The starting design was a 91-residue helical minibinder, and its target was a DUF2591 domain-containing protein from Pseudomonas. All structures and binding effects described here were computed, and none was measured.

Target sequence: MNTTPSPRKKGATVLVAVNSLTTIQIDWLIAQQEGVAVIFDGAYVRYALADENALGAVYSPSTDPALGHPLLEREKIQLRHIDSEGHSLNGLWLAQDCRFRSTGSSVQWSEYGRSYADLDFGYLSGPTMLIAGLRFIIAKTLVGKTENPKIEVPQALSKAKAA

Starting design: MLSKEEIQEKAKEVLKEVKELSEDAAFLFSQLVHKIEDILHFKMSRGRKIYEADKLSEVIEKFIKSPKYTEEEKEILRKILELAKLVRANR

Structure prediction before any mutation:
Amino acid sequence: MNTTPSPRKKGATVLVAVNSLTTIQIDWLIAQQEGVAVIFDGAYVRYALADENALGAVYSPSTDPALGHPLLEREKIQLRHIDSEGHSLNGLWLAQDCRFRSTGSSVQWSEYGRSYADLDFGYLSGPTMLIAGLRFIIAKTLVGKTENPKIEVPQALSKAKAA
Amino acid sequence: MLSKEEIQEKAKEVLKEVKELSEDAAFLFSQLVHKIEDILHFKMSRGRKIYEADKLSEVIEKFIKSPKYTEEEKEILRKILELAKLVRANR
């Protein structure tokens, strides 16, 4: 019995709305954007080590403040929590770029190209500061006239675990 | 003059219609309604509320004029514009 090598759908991707990214998907995408060499072991995103037989530590900026907060600070992400019982987003965190219109900031949305982040009111949401903020950081890198930012993610990350 | 609660209920009714649109229109238009909810609920001076509502209205008016959206979508955008006017006048 010969077997065709399993189609290893690990190279296949799916298009995911940025505001729906799970923690594992965020971790992997942030690693790519930061230039951090990582692997996905079926459950976690981990640092890739020179010794392929060794298992690297978990790389989880979406849930580890030590990894994620410096990124939010570097990117100057404005974060707020919605604490209003009548508001449809009550209980969520919203993230947007730290841009300021009334104190002399002259940064225009058009200076960042044609990403979702160029809308005056563009923001992403999440149940935590890290999830909302990292979703927005990911959305900032997407060039194009998109009204609902979406990004290709390895399909294996969608089947591993819902966060 | 409508109360904060009445305006919020109207916003939720509009969100129900927004959710029936295409995925991309629903995402974008819901964010416009959520910004109206921000203005309604967020602690800010009356002058700032007017400013924020006017800026949002400018965005909505640009969308209404765009050939990108269908007449059905523009009808919903006009409802969102009405919400912006209501929060502008609130307190």
């Amino acid at each position: 019995m010969n077997t065709t090598p399993s189609p290893r759908k690990k190279g296949a991707t799916v298009l995911v709305a940025v505001n729906s990214l799970t923690t594992i998907q965020i971790d992997w995408l942030i690693a790519q954007q930061e230039g951090v060499a990582v692997i996905f072991d079926g459950a976690y995103v981990r640092y890739a080590l020179a010794d392929e037989n060794a298992l690297g530590a978990v790389y989880s900026p979406s849930t580890d403040p030590a990894l994620g907060h410096p990124l939010l600070e570097r990117e100057k992400i404005q974060l707020r929590h919605i604490d209003s019982e009548g508001h449809s987003l009550n209980g969520l965190w919203l993230a947007q770029d730290c841009r300021f219109r009334s104190t002399g900031s002259s940064v225009q949305w058009s200076e960042y190209g044609r990403s979702y982040a160029d809308l005056d009111f563009g923001y992403l949401s999440g149940p935590t500061m890290l999830i909302a903020g990292l979703r927005f950081i990911i959305a900032k890198t997407l060039v194009g006239k998109t009204e609902n930012p979406k990004i290709e993610v390895p399909q294996a990350l969608s089947k591993a675990k819902a966060a | 003059m409508l109360s904060k609660e009445e305006i919020q209920e109207k916003a939720k009714e509009v969100l129900k219609e927004v959710k029936e649109l295409s995925e991309d229109a629903a995402f974008l238009f819901s964010q416009l309604v959520h910004k109206i909810e921000d203005i309604l609920h967020f602690k800010m001076s009356r002058g700032r509320k007017i400013y924020e509502a006017d800026k949002l209205s400018e965005v909505i008016e640009k969308f209404i004029k765009s050939p990108k959206y269908t007449e059905e979508e523009k009808e919903i955008l006009r409802k969102i514009l009405e919400l912006a006017k209501l929060v502008r006048a609130n307190r």

The binder lay against the target mainly through its second helix. At one end, its Glu23 and Asp24 formed salt bridges with target Lys150. In the middle, its Gln31 hydrogen-bonded to target Tyr116 and Tyr123. At the other end, its Glu37, Asp38 and His41 met the target loop from Ser84 to Ser88. Each step tested a mutation on the running best, initially this design.

The first step was H34V, in the binder's second helix, where the histidine rested against target Leu89. Predicted binding was reduced. Valine kept that contact and added target Tyr123, while binder Gln31 exchanged its hydrogen bond to the Tyr123 backbone for another with the same residue. The contacts offered no clear explanation, although valine's branched side chain is generally a poor fit for helices.

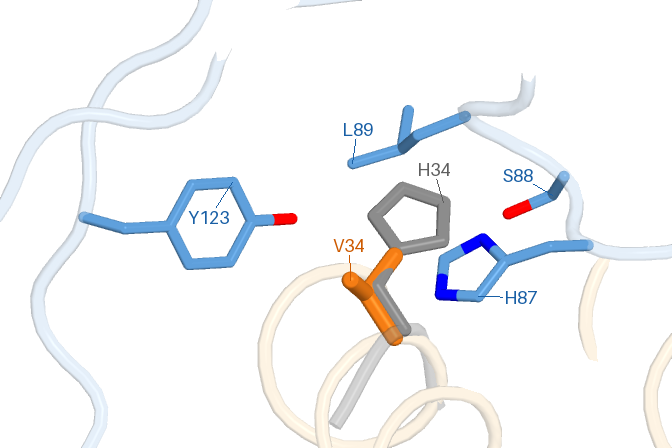
H34V, with the old side chain in gray, the new one in orange, and target residues including Leu89 and Tyr123 in blue. Throughout, dashed lines are the polar contacts of just the one model drawn; some don't hold up in repeat predictions, and the text doesn't count them.

E37M replaced a second-helix glutamate that lay against target His87 and Ser88 and hydrogen-bonded to Ser88, including its backbone. By the model, this variant was less likely to bind. Methionine kept the packing without the hydrogen bonds, the pose shifted, and binder Gln8 lost its bond to target Gly86. A disturbed fit along this loop was a plausible cause.

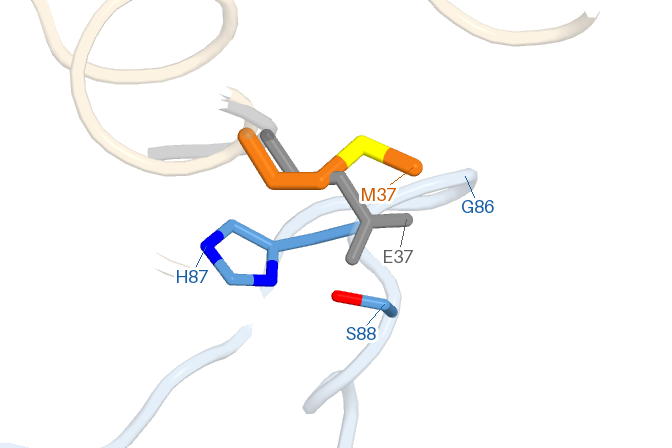
E37M beside target Gly86, His87 and Ser88.

Binder Lys35, on the same helix, only grazed target Phe121 and Tyr123. With K35Q, predicted binding was essentially unchanged. Glutamine packed against Phe121 and hydrogen-bonded to its backbone, but binder Asp24 now sat near the like-charged target Glu147. These effects may have cancelled, and the starting design remained the running best.

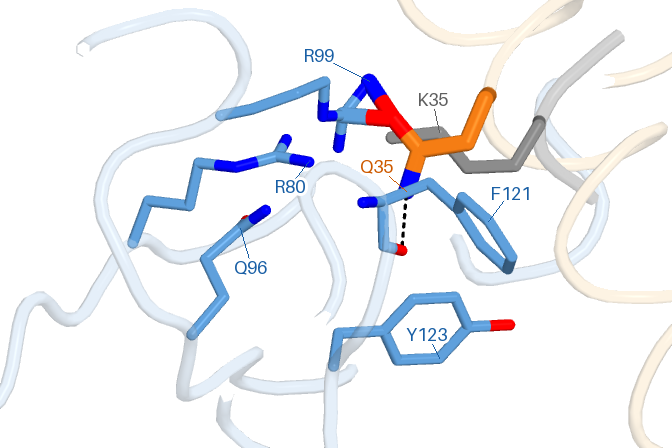
K35Q with target Arg80, Phe121 and Tyr123.

E52L changed a third-helix glutamate that had no lasting contact with the target. Predicted binding was improved, and this became the running best. Leucine merely brushed target Asp118 and Leu119, but the pose shifted. Binder Gln31 and Lys35 gained hydrogen bonds to the backbones of target Gly122 and Leu119, respectively, while some outlying contacts were lost, including the salt bridge from binder Glu23 to target Lys150. Replacing an acid near Asp118 with a nonpolar side chain probably let the central interface settle more favorably.

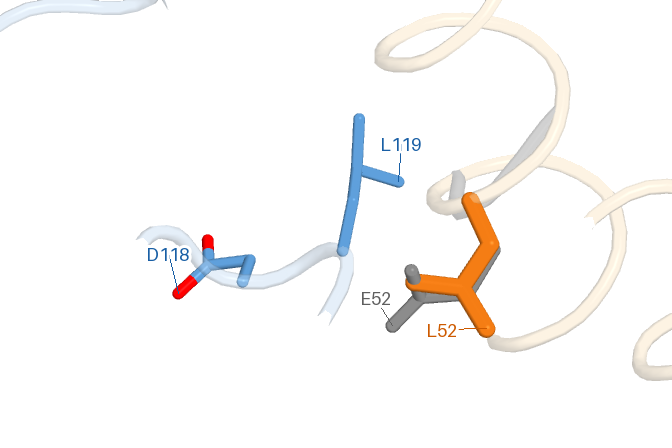
E52L near target Asp118 and Leu119, with the old binder laid onto the new pose.

Binder Ala26, in the second helix, also made no consistent target contact. A26K reduced predicted binding. Lysine did not engage the target either, so the contacts left this result unexplained.

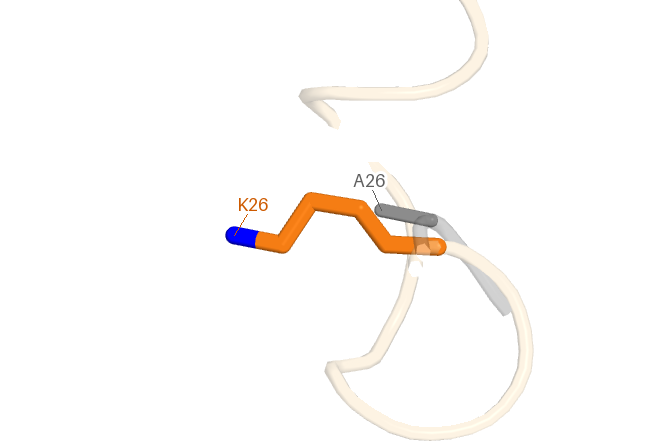
A26K, with no target residue close enough to be drawn.

The next step was F27Q, at a second-helix phenylalanine whose ring lay among target Asn19, Leu124, Glu147, Asn148 and Pro149. The model made this variant far less likely to bind. Glutamine reached only Glu147 and Asn148. Binder Asp24 also lost its bonds to target Asn148 and Lys150, although binder Glu23 regained its salt bridge. The broad nonpolar ring had probably anchored this end of the helix in a way that a flexible amide could not.

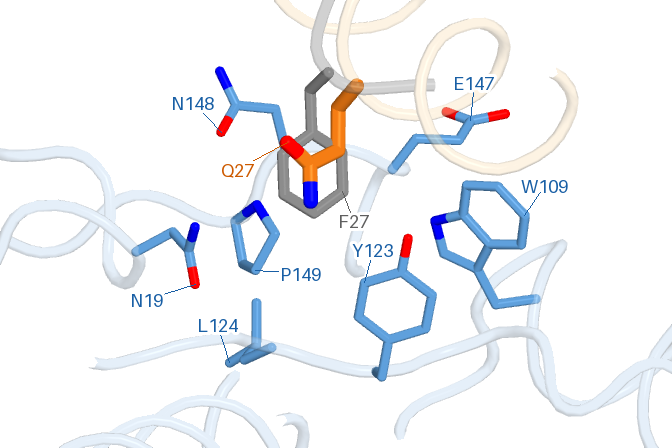
F27Q among target residues including Asn19, Leu124, Glu147, Asn148 and Pro149.

Q8D altered a first-helix glutamine that touched target Gly86 and hydrogen-bonded to its backbone. Predicted binding was reduced. Aspartate hardly reached Gly86, and the pose moved. Despite gains at binder Glu23 and His41, the backbone hydrogen bonds made by binder Gln31 to target Gly122 and by binder Lys35 to target Leu119 disappeared. Aspartate is shorter than glutamine and its side chain cannot donate a hydrogen bond, either of which could have loosened the hold on the loop.

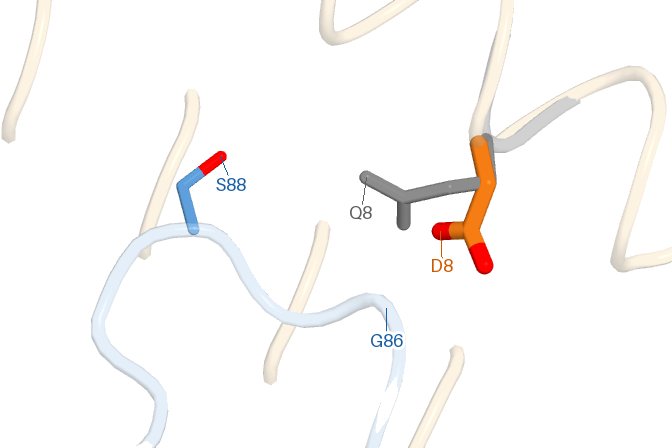
Q8D near target Gly86 and Ser88.

E37H returned to the binder glutamate that packed against target His87 and Ser88 and hydrogen-bonded to the latter. Predicted binding was greatly reduced. Histidine preserved those contacts, and binder His34 even added a bond to Ser88. As with methionine, however, binder Gln8 lost its bond to target Gly86. Bonding to Ser88 was evidently not enough. Glutamate's charge or shape may have mattered, but the contacts did not account for so large a drop.

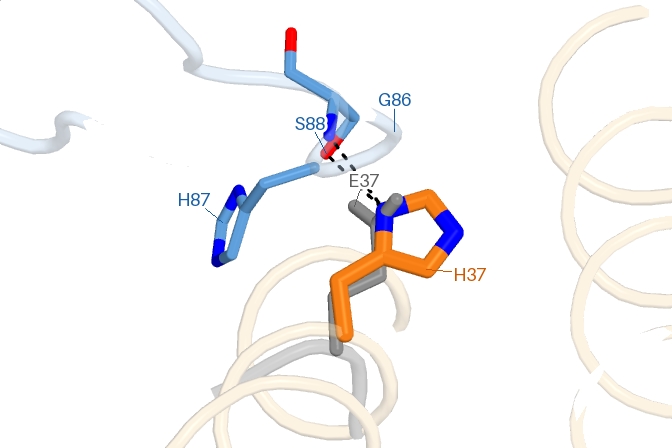
E37H beside target Gly86, His87 and Ser88.

Binder Leu32, midway along the second helix, rested on target Phe121. L32M made the design more likely to bind, by the model, and joined E52L in the running best. Methionine kept the Phe121 contact, binder Val59 now packed against target Leu119, and binder Glu23 recovered its salt bridge to target Lys150. The flexible, sulfur-containing side chain may have fitted the aromatic ring more comfortably and allowed its neighbors to settle.

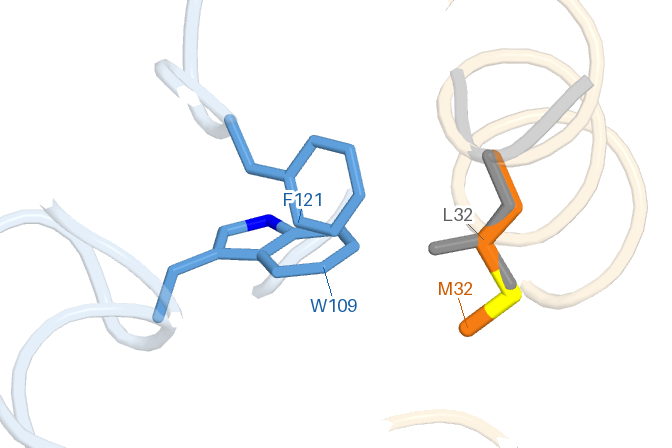
L32M with target Trp109 and Phe121.

L52A shortened the third-helix leucine that lightly touched target Asp118 and Leu119. Predicted binding was reduced. Alanine made no persistent contact, and the pose shifted. Binder Asp24 and Tyr69 gained contacts, but binder Gln31, Phe42 and Tyr51 lost theirs with target Gly122, His87 and Asp118, respectively. Since alanine is also uncharged, this suggested that leucine's bulk helped to set the pose.

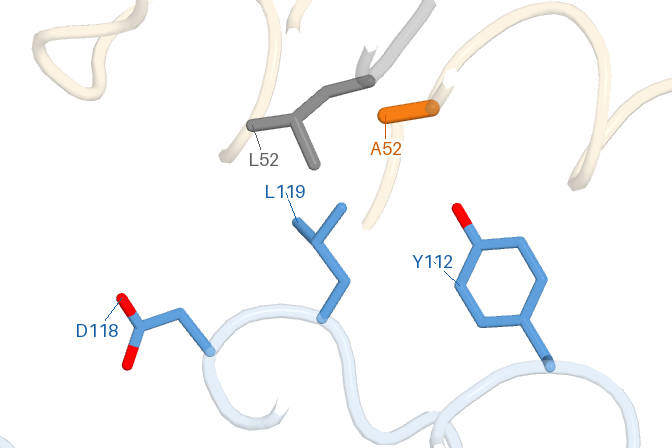
L52A near target Tyr112, Asp118 and Leu119.

F42Y added a hydroxyl to a binder loop residue that leaned on target Ile82 and His87. The design was about as likely to bind as the running best, by the model, and the mutation was not kept. Tyrosine lay against target Ser84 instead, apparently an even trade at the rim of the interface.

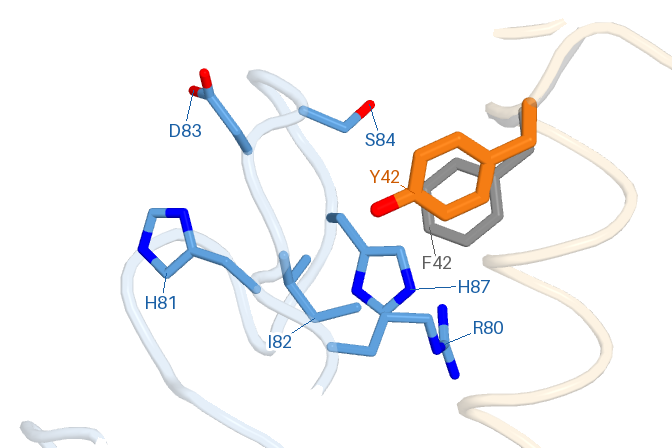
F42Y with target residues including Ile82, Ser84 and His87.

E58R reversed the charge of a third-helix glutamate that just skimmed target Ser115. Predicted binding was effectively unchanged, so glutamate stayed. Arginine found no stable partner. Elsewhere, binder Lys35 gained a salt bridge to target Asp120, and binder Phe63 left target Tyr112. The position was probably too peripheral for its charge to count for much.

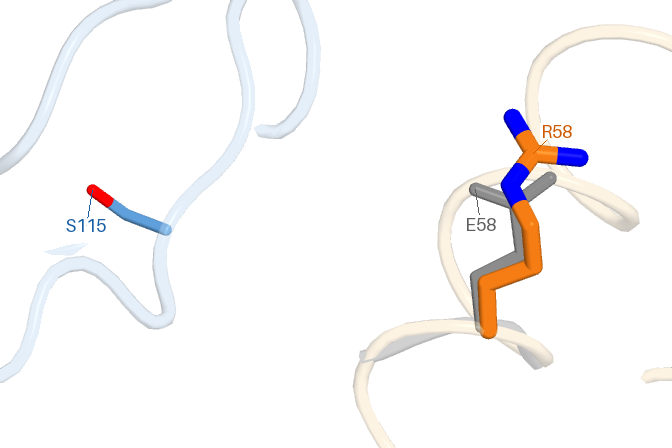
E58R near target Ser115.

Further along the third helix, binder Phe63 packed against target Tyr112. F63L left predicted binding about the same and was not carried forward. Leucine lost the contact, which suggested that this aromatic pairing contributed little.

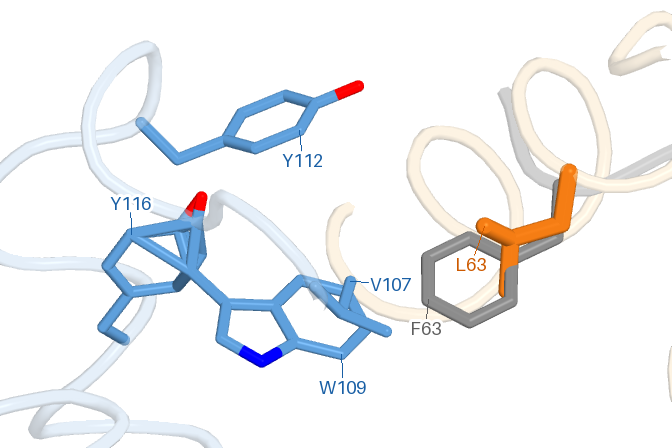
F63L with target Trp109, Tyr112 and Tyr116.

L28W enlarged a second-helix leucine that touched target Trp109 and Glu147. Predicted binding was largely unchanged, and leucine was retained. Tryptophan packed against target Trp109 and Gly122 and hydrogen-bonded to the Glu147 backbone, while binder Phe27 lost its contact with Glu147. The site seemed to have room for a larger nonpolar group without rewarding it.

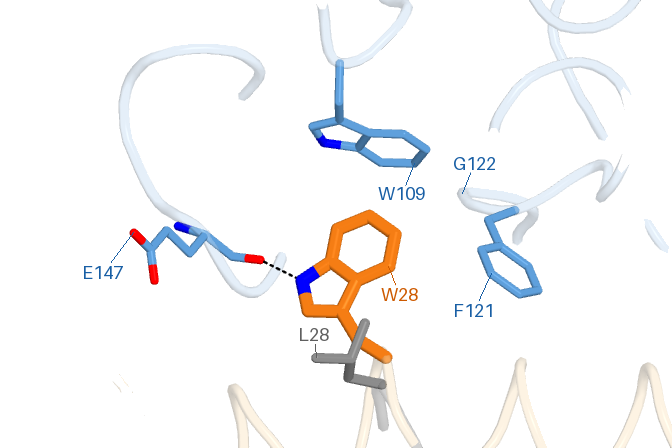
L28W with target Trp109, Phe121, Gly122 and Glu147.

L28E put an acid in place of the same leucine, beside target Trp109 and Glu147. This variant was less likely to bind, by the model. Glutamate lost Trp109 and sat close to the negative Glu147. The pose shifted, and binder Phe42, Tyr51 and Val59 lost contacts with target His87, Asp118 and Leu119, respectively, although Phe42 picked up target Arg80. Charge repulsion and lost nonpolar packing were the likely causes.

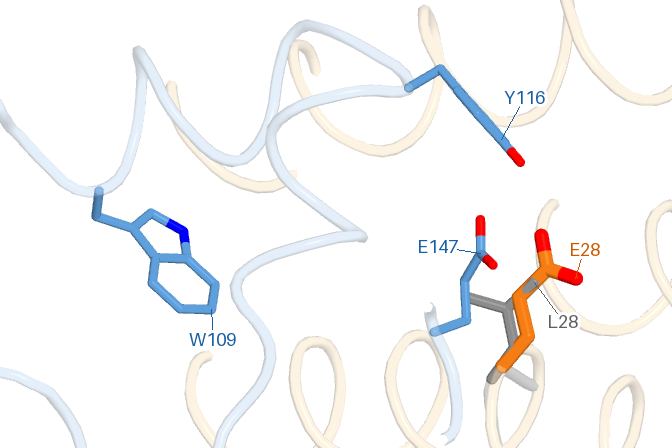
L28E with target Trp109, Tyr116 and Glu147.

The best design overall was L32M/E52L. Its predicted binding was greatly improved over the start, and its interface was modelled with confidence.

Final design: MLSKEEIQEKAKEVLKEVKELSEDAAFLFSQMVHKIEDILHFKMSRGRKIYLADKLSEVIEKFIKSPKYTEEEKEILRKILELAKLVRANR

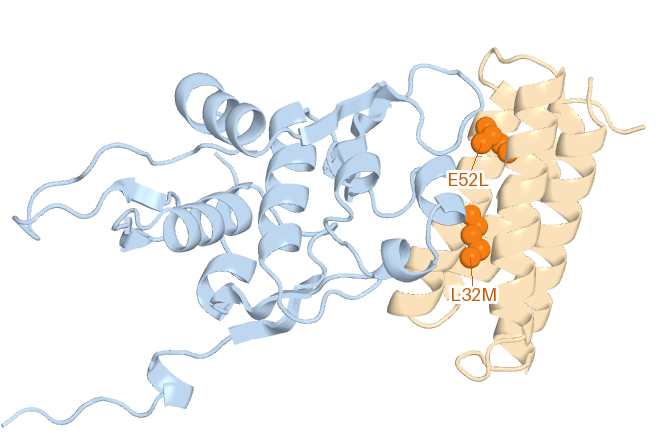
The final complex, with the target in pale blue, the binder in pale orange, and the L32M/E52L side chains as orange spheres.

The predictions favored a binder with a nonpolar center and specific polar contacts at its ends. On the binder, position 27 called for an aromatic ring against target Leu124 and its neighbors, and position 28 for a large nonpolar side chain beside target Trp109. Methionine was preferred at position 32, against target Phe121, and leucine at position 52, near target Leu119. The target loop from Gly86 to Ser88 was best served by binder Gln8 and Glu37, with His34 against the adjoining target Leu89. Binder Glu23, Asp24, Gln31 and Asp38 supplied further hydrogen bonds and salt bridges, but were never mutated, so their importance remained untested.

Binder positions 35, 42, 58 and 63 tolerated the substitutions tried. The predictions argued against acids near target Glu147 and Asp118 at binder positions 28 and 52, and against shortening the side chain at 8 or 52. They also disfavored lysine at 26, valine at 34 and, most strongly, glutamine at 27 and histidine at 37.